# Nanobody design against a Paenibacillaceae DUF4183 domain-containing protein

Target sequence: MIIPTVQRYFYITDSDIQGPQVIPATEFTGDGGGPISEFTNLGQNSYSNLYINGILQEGSIYNVSLNALTINPNGSTIFAGEPIILEIVQFSAQVFP

Starting nanobody (VHH), numbered sequentially like the target: QVQLQESGGGLVQPGGSLRLSCAASGSVSSINTMGWYRQTPGNQRELVATIGTDGSTVYADSLKGRFTISRENAENTVYLQMNSLKPEDTAIYYCKYFQLLGGPLVAAYWGQGTQVTVSS

Backbone model:
């Protein structure tokens, strides 16, 4: 059986983002409401979704590493106060008796 | 709304210590993250340390061992103990409060900042 595991990571920018920006994972809050050090469920058999102000973003504008989210808005502006939500879905196999 | 009251900044000699405090009041969530950022002129705010209501912590790597974050959940108050202070620690220190409102909604609040000056 293939089981998805979902983790969500939350950030609010305090200034406008108009060009390339690196946001360390340590700036994010996880689903439990606490700080995180890394995007721990990133790996093989995973994919990500990025939401800015609730709007799903094209995959070409960002890259996720273990310790950072890199965003290039490519001519757009992410305004101060807009929530940035990174969702990482990881699949695993589980065998039941 | 959440209001943040910071205190504990000031002037200190190199090698000295300070303890910053920040109390959150108003519509404070039972689950939140509070912490400290610092800023020097012409630079972006940088993380110092954060702590969740569950006690989990994150520190900037360069400050680990010199600074200790703690909190009193009943008082919604976070503390930053800063030891072995260096001139490069001179900055405005901002309290930050972050909470999830359920679903994708989030809220972040910042204090007014407190000056820490380490003079050589």
């Amino acid at each position: 059986m293939i089981i998805p595991t979902v983790q969500r990571y939350f950030y609010i920018t305090d200034s406008d983002i108009q060009g390339p920006q690196v946001i360390p994972a340590t700036e994010f809050t996880g689903d439990g409401g606490g700080p995180i050090s890394e995007f721990t469920n990133l790996g093989q058999n995973s994919y990500s979704n990025l939401y800015i102000n609730g709007i799903l973003q094209e995959g070409s504008i960002y890259n996720v590493s273990l310790n950072a989210l890199t965003i290039n808005p490519n001519g757009s502006t992410i305004f101060a106060g807009e929530p940035i939500i990174l969702e990482i879905v990881q699949f695993s196999a589980q065998v039941f008796p | 709304q959440v209001q943040l009251q910071e205190s504990g900044g000031g002037l200190v000699q190199p090698g000295g210590s300070l303890r910053l405090s920040c109390a959150a009041s108003g519509s404070v969530s039972s689950i939140n993250t509070m912490g400290w950022y610092r800023q020097t002129p012409g630079n972006q705010r940088e993380l110092v340390a954060t702590i969740g209501t569950d006690g989990s912590t994150v520190y900037a790597d360069s400050l680990k061992g010199r600074f200790t974050i703690s909190r009193e959940n009943a008082e919604n108050t976070v503390y930053l103990q800063m030891n072995s202070l260096k001139p490069e620690d001179t900055a405005i220190y901002y309290c930050k409060y972050f909470q999830l409102l359920g679903g994708p909604l989030v809220a972040a609040y910042w204090g007014q900042g407190t000056q820490v000056t380490v003079s050589s």

All structures and effects described here were computed, and none was confirmed by experiment.

## 1. T33V + T57A

T33V + T57A was predicted to be damaging. In the parent sequence, CDR1 residue Thr33 hydrogen-bonded to the backbone of target Gly33 and lay against target Pro35, which CDR2 residue Thr57 only brushed. Valine lacks threonine's hydroxyl, which may have mattered, but the variant could not be placed reliably and neither change was isolated.

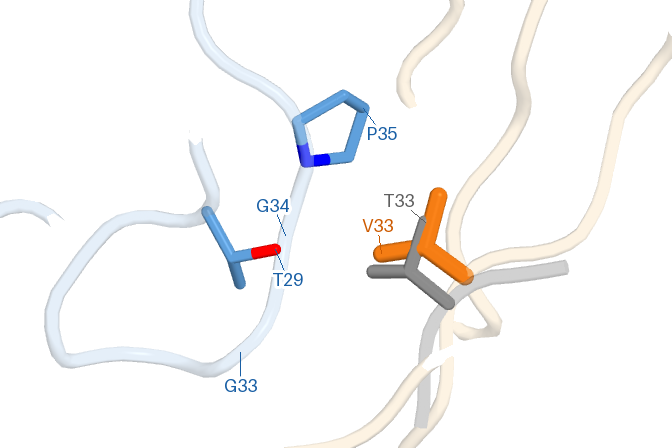
T33V near target Thr29, Gly33, Gly34 and Pro35, with the old side chain gray, the new one orange and target residues blue. Each close-up shows one of several predicted models, with close polar atoms joined by dashes; a bond that most other predictions lack is treated as absent in the text.

## 2. A107V

A107V was expected to reduce affinity. Ala107 in CDR3 had made only glancing contact with target Ile12. A branched side chain may have been awkward here, although the variant's position on the target was too uncertain to tell.

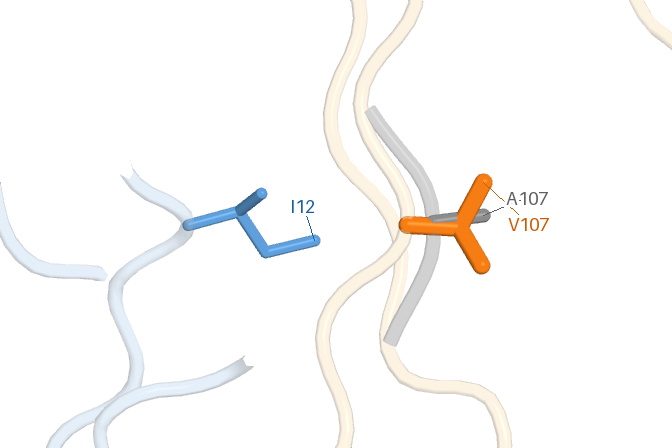
A107V near target Ile12, with the variant laid onto the earlier design's pose.

## 3. A108L

A108L outperformed the parent sequence in silico and was carried forward. This CDR3 position rested against target Ile12 both before and after the change. The longer leucine probably covered more of that hydrophobic side chain than alanine's methyl group could.

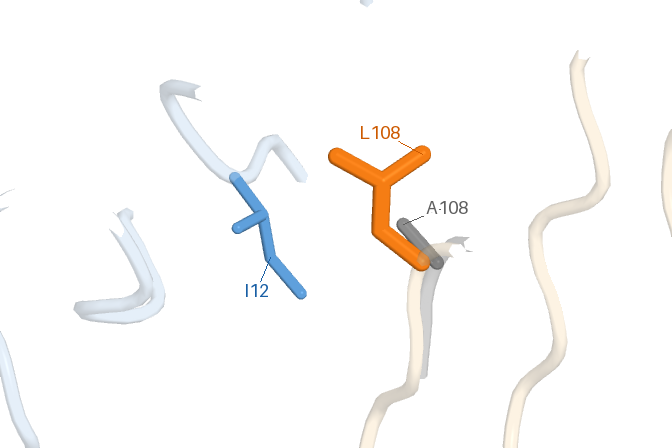
A108L beside target Ile12.

## 4. T33A

With T33A, predicted binding was sharply reduced. Alanine removed the hydroxyl and part of the bulk from a residue that had hydrogen-bonded to target Gly33 and leaned on target Pro35. This parent sequence may have depended on those contacts, but no reliable complex emerged to show it.

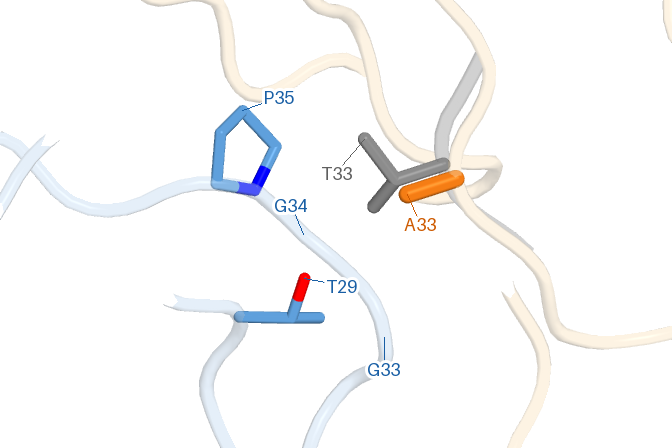
T33A near target Thr29, Gly33, Gly34 and Pro35.

## 5. L100Y

L100Y was predicted to be highly damaging. Leu100 in CDR3 had nestled against target Phe10 and Asp31. Tyrosine's larger, rigid ring may not have fitted between them, though the variant had no well-defined binding mode.

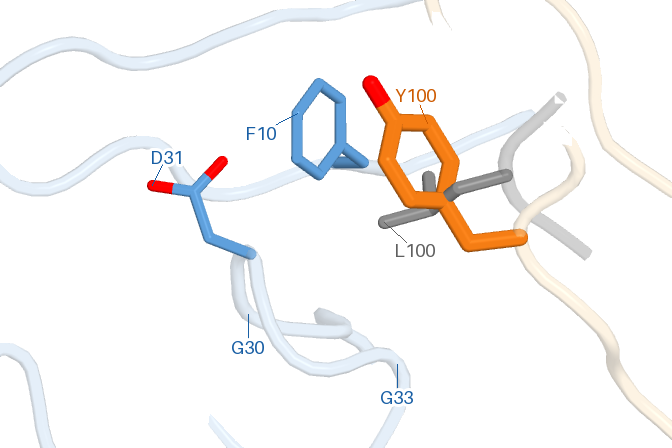
L100Y near target Phe10, Gly30, Asp31 and Gly33.

## 6. I31L + P104E

I31L + P104E was expected to enhance affinity, and the pair entered the parent sequence. In CDR1, Ile31 had grazed target Gly32 and Gly33, while Leu31 also reached target Asp31, just as lightly. Neither proline nor glutamate at CDR3 position 104 touched the target consistently. Replacing proline may have relaxed the loop, but the contacts did not explain the gain, and neither change could be credited alone.

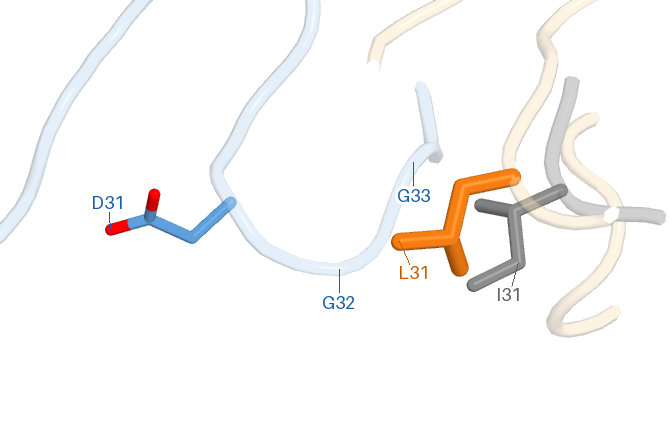
I31L near target Asp31, Gly32 and Gly33.

## 7. L100N

L100N was expected to give a weaker binder. In the current parent sequence, Leu100 contacted target Phe10, Thr29 and Asp31. Asparagine kept Phe10 and hydrogen-bonded to the backbone of target Gly30, but lost its packing with Thr29 and Asp31. A backbone-to-backbone hydrogen bond also appeared between binder Thr33 and target Gly33. The added polar contacts apparently did not make up for leucine's nonpolar surface.

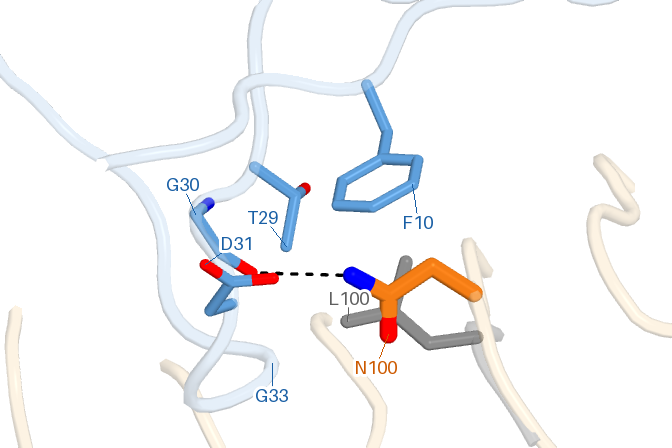
L100N near target Phe10, Thr29, Gly30, Asp31 and Gly33.

## 8. V106S

V106S underperformed by a wide margin in silico. Val106 in CDR3 had sat against target Phe10, Ile12 and Pro83, whereas serine retained only Ile12. A small, polar side chain probably left this hydrophobic patch poorly covered.

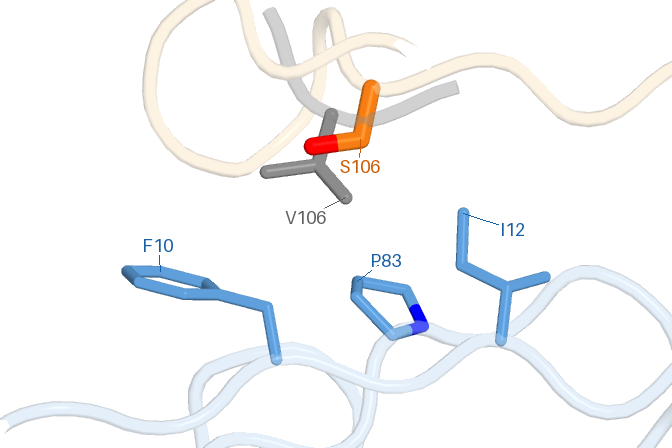
V106S beside target Phe10, Ile12 and Pro83.

## 9. L108K

Predicted binding was reduced by L108K. Like leucine, lysine lay along target Ile12, and it added a hydrogen bond to that residue's backbone and a salt bridge with target Asp14. Exposed charge pairs often gain little because they compete with water. Leucine's branched hydrocarbon was probably the better match for Ile12.

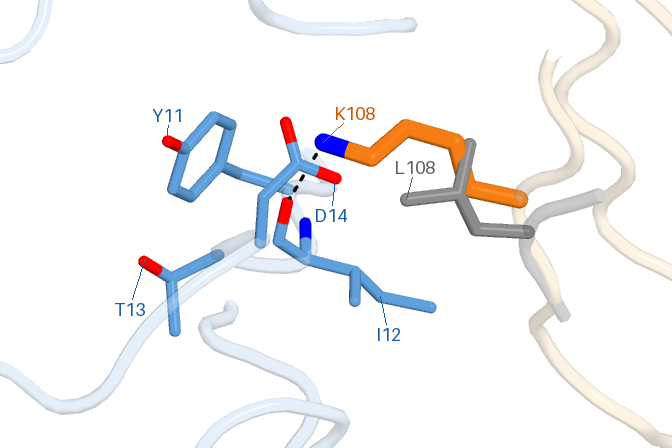
L108K near target Tyr11, Ile12, Thr13 and Asp14.

## 10. T33A

T33A, now made in a parent sequence containing I31L + P104E, was predicted to be advantageous and was kept. Threonine's hydrogen bond to target Gly33 and close contact with target Pro35 gave way to light contacts with target Thr29, Gly33 and Pro35. Elsewhere, binder Glu104 settled against target Ile85.

The same change had been strongly unfavorable in variant 4, so its predicted effect depended on the surrounding sequence. With Leu31 and Glu104 present, the smaller residue may have let the nanobody seat itself differently. The hydrogen bond was evidently dispensable in this setting.

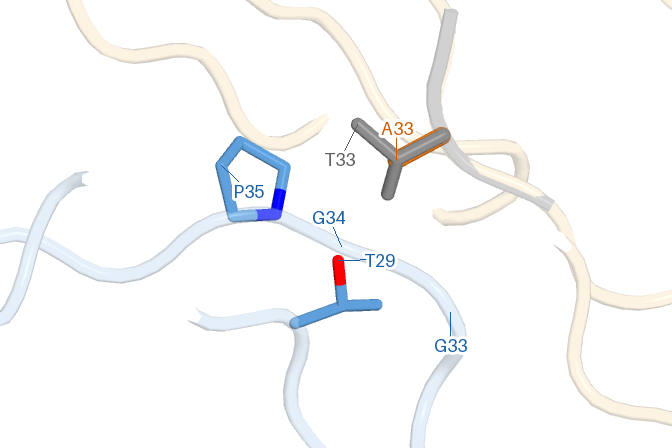
T33A near target Thr29, Gly33, Gly34 and Pro35.

## 11. F98L

F98L was expected to reduce affinity greatly. Phe98 in CDR3 had spanned target Phe10, Tyr11, Ile12 and Thr29, but leucine reached only Ile12 and Thr29. Binder Lys96 also lost its salt bridge with target Glu27, and binder Leu100 and Glu104 lost their packing with target Asp31 and Ile85, respectively. Binder Leu31 pressed more closely against target Gly32 and Gly33. These scattered shifts suggested that the aromatic ring had helped position the whole loop.

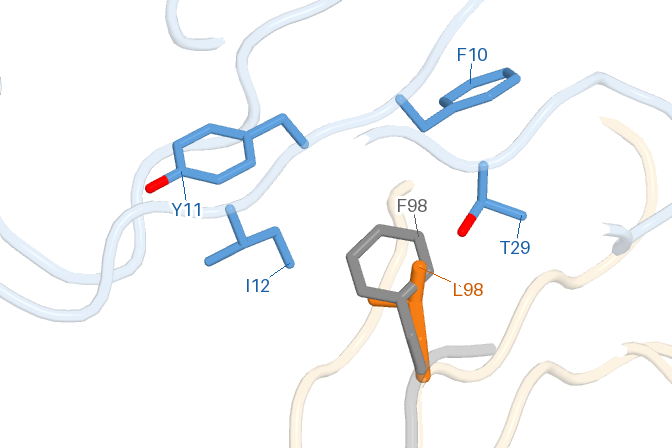
F98L beside target Phe10, Tyr11, Ile12 and Thr29.

## 12. T53S + L100V

T53S + L100V was expected to be a much weaker binder. Thr53 in CDR2 had skimmed target Gly32 and Gly33, while serine made no lasting contact. Val100 met target Gly33 in place of leucine's partners, Phe10 and Asp31, and binder Phe98 came away from target Phe10, Tyr11 and Ile12.

New contacts of binder Leu47, Val58 and Leu105 with target Thr26, Ser37 and Phe10, respectively, did not compensate. The shorter valine may have unsettled CDR3, but its effect could not be separated from that of T53S.

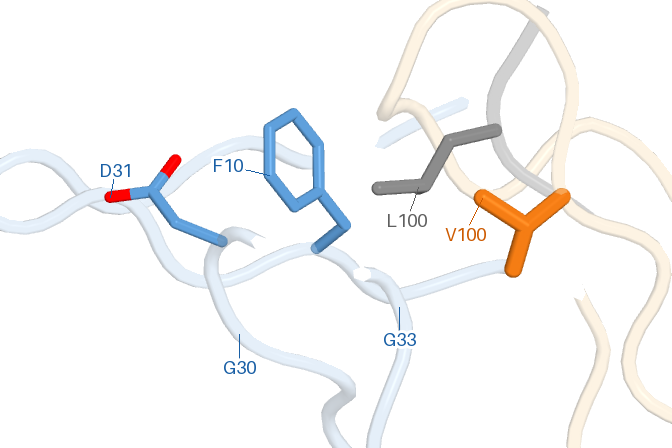
L100V near target Phe10, Gly30, Asp31 and Gly33.

## 13. L31S + A33I

Predicted binding was greatly reduced with L31S + A33I, and no dependable complex was obtained. Both CDR1 positions had lightly touched the target's glycine-rich loop, Leu31 at Asp31, Gly32 and Gly33, and Ala33 at Thr29, Gly33 and Pro35. Isoleucine may have crowded that loop, or serine may have given up useful nonpolar surface.

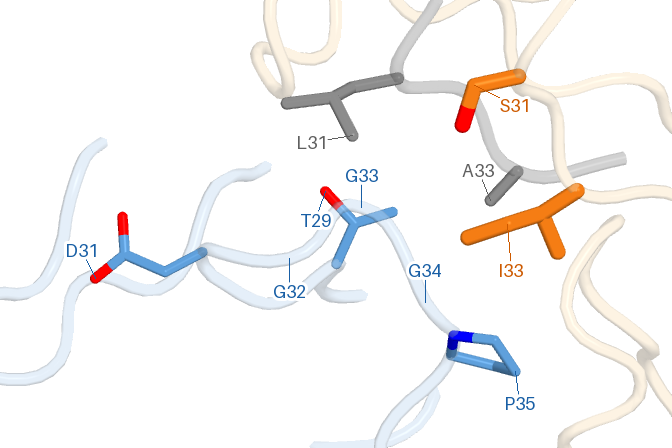
A33I and L31S near target Thr29, Asp31, Gly32, Gly33, Gly34 and Pro35.

## 14. V58F + F98L

V58F + F98L fell far short of the parent sequence in silico. Val58 in CDR2 had fitted against target Thr26, Pro35 and Ile36, and Phe98 against target Phe10, Tyr11, Ile12 and Thr29. The variant's placement was uncertain. Because F98L alone had already been very unfavorable, the result said little about phenylalanine at position 58.

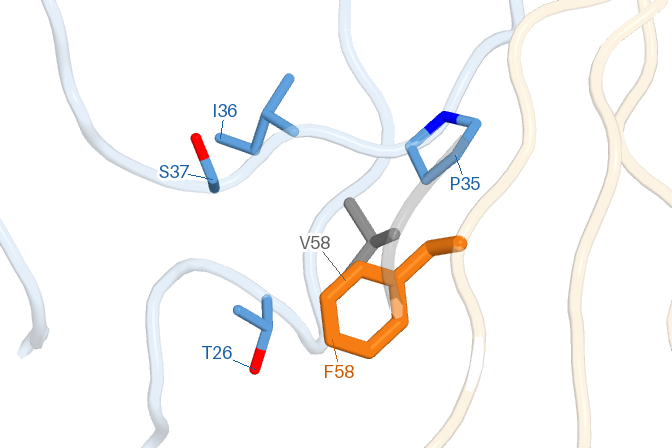
V58F near target Thr26, Pro35, Ile36 and Ser37.

## 15. G52Q

G52Q was predicted to be severely damaging. Gly52 in CDR2 had just reached target Gly33, Gly34 and Pro35. Glutamine may have lacked room so close to the target backbone, or may have distorted CDR2, but no trustworthy arrangement emerged to distinguish these explanations.

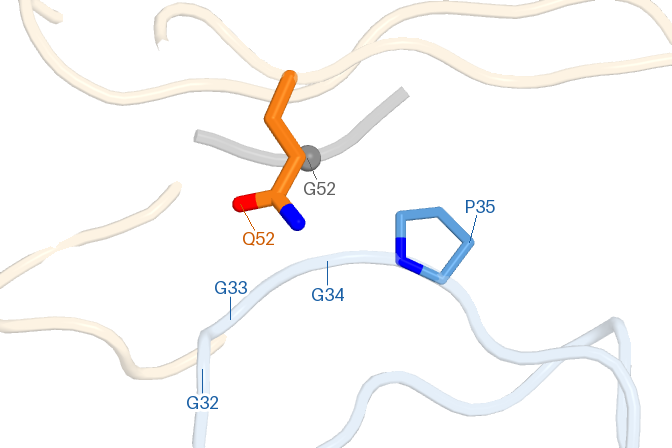
G52Q near target Gly32, Gly33, Gly34 and Pro35.

## 16. T53R

T53R was expected to weaken binding substantially. Thr53 had been in faint contact with target Gly32 and Gly33, which offered no side chains to pair with a long, charged arginine. Crowding was plausible, although the variant could not be positioned with confidence.

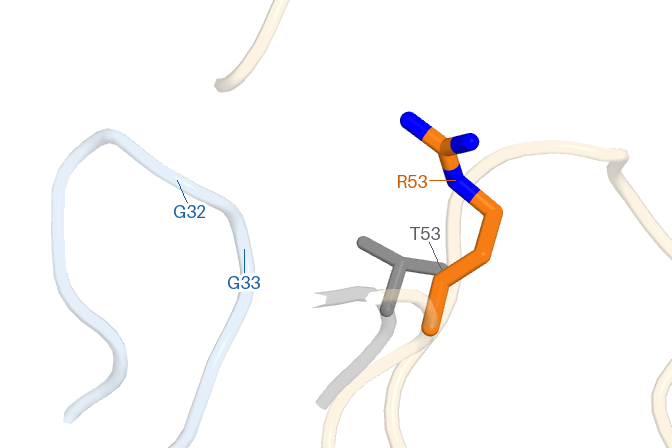
T53R near target Gly32 and Gly33.

## Best design and what the predictions favored

The best design carried I31L + T33A + P104E + A108L. It far outperformed the starting nanobody in silico, and its modelled interface was moderately confident.

Final sequence: QVQLQESGGGLVQPGGSLRLSCAASGSVSSLNAMGWYRQTPGNQRELVATIGTDGSTVYADSLKGRFTISRENAENTVYLQMNSLKPEDTAIYYCKYFQLLGGELVALYWGQGTQVTVSS

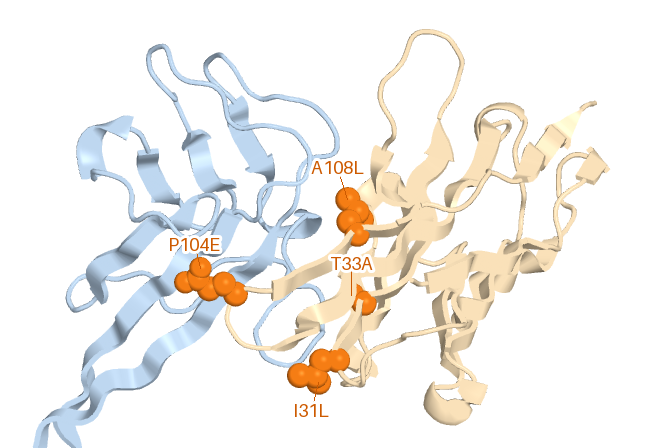
The final complex, with the target pale blue, the binder pale orange and side chains that differ from the start shown as orange spheres.

The predictions favored hydrophobic CDR3 side chains over the target surface formed by Phe10, Tyr11, Ile12 and Pro83. The preferred set was an aromatic ring at binder position 98, leucine at 100, valine at 106 and leucine at 108, with alanine retained at 107. Asparagine at 100 and lysine at 108 did worse despite adding polar contacts. Leucine at 98, tyrosine at 100 and serine at 106 carried large predicted penalties.

Facing the target loop from Gly32 to Pro35, the predictions favored compact binder residues: Gly52, Thr53 and Ala33, the last only once Leu31 and Glu104 were present. Variants that added bulk at 33, 52 or 53 all did much worse, although their structures were uncertain.

Other contacts in the final model were not tested individually. Binder Tyr37 and Lys96 made a hydrogen bond and a salt bridge with target Glu27, as did binder Trp110 and Arg45 with target Asp14. In CDR2, Thr50 met target Pro35, Asp54 met target Gly32, and Val58 covered target Thr26, Pro35 and Ile36, while Glu104 in CDR3 rested against target Ile85. Overall, the predictions favored keeping these contacts around a closely fitted hydrophobic CDR3, without trading its nonpolar packing for hydrogen bonds or crowding the target's glycine-rich loop.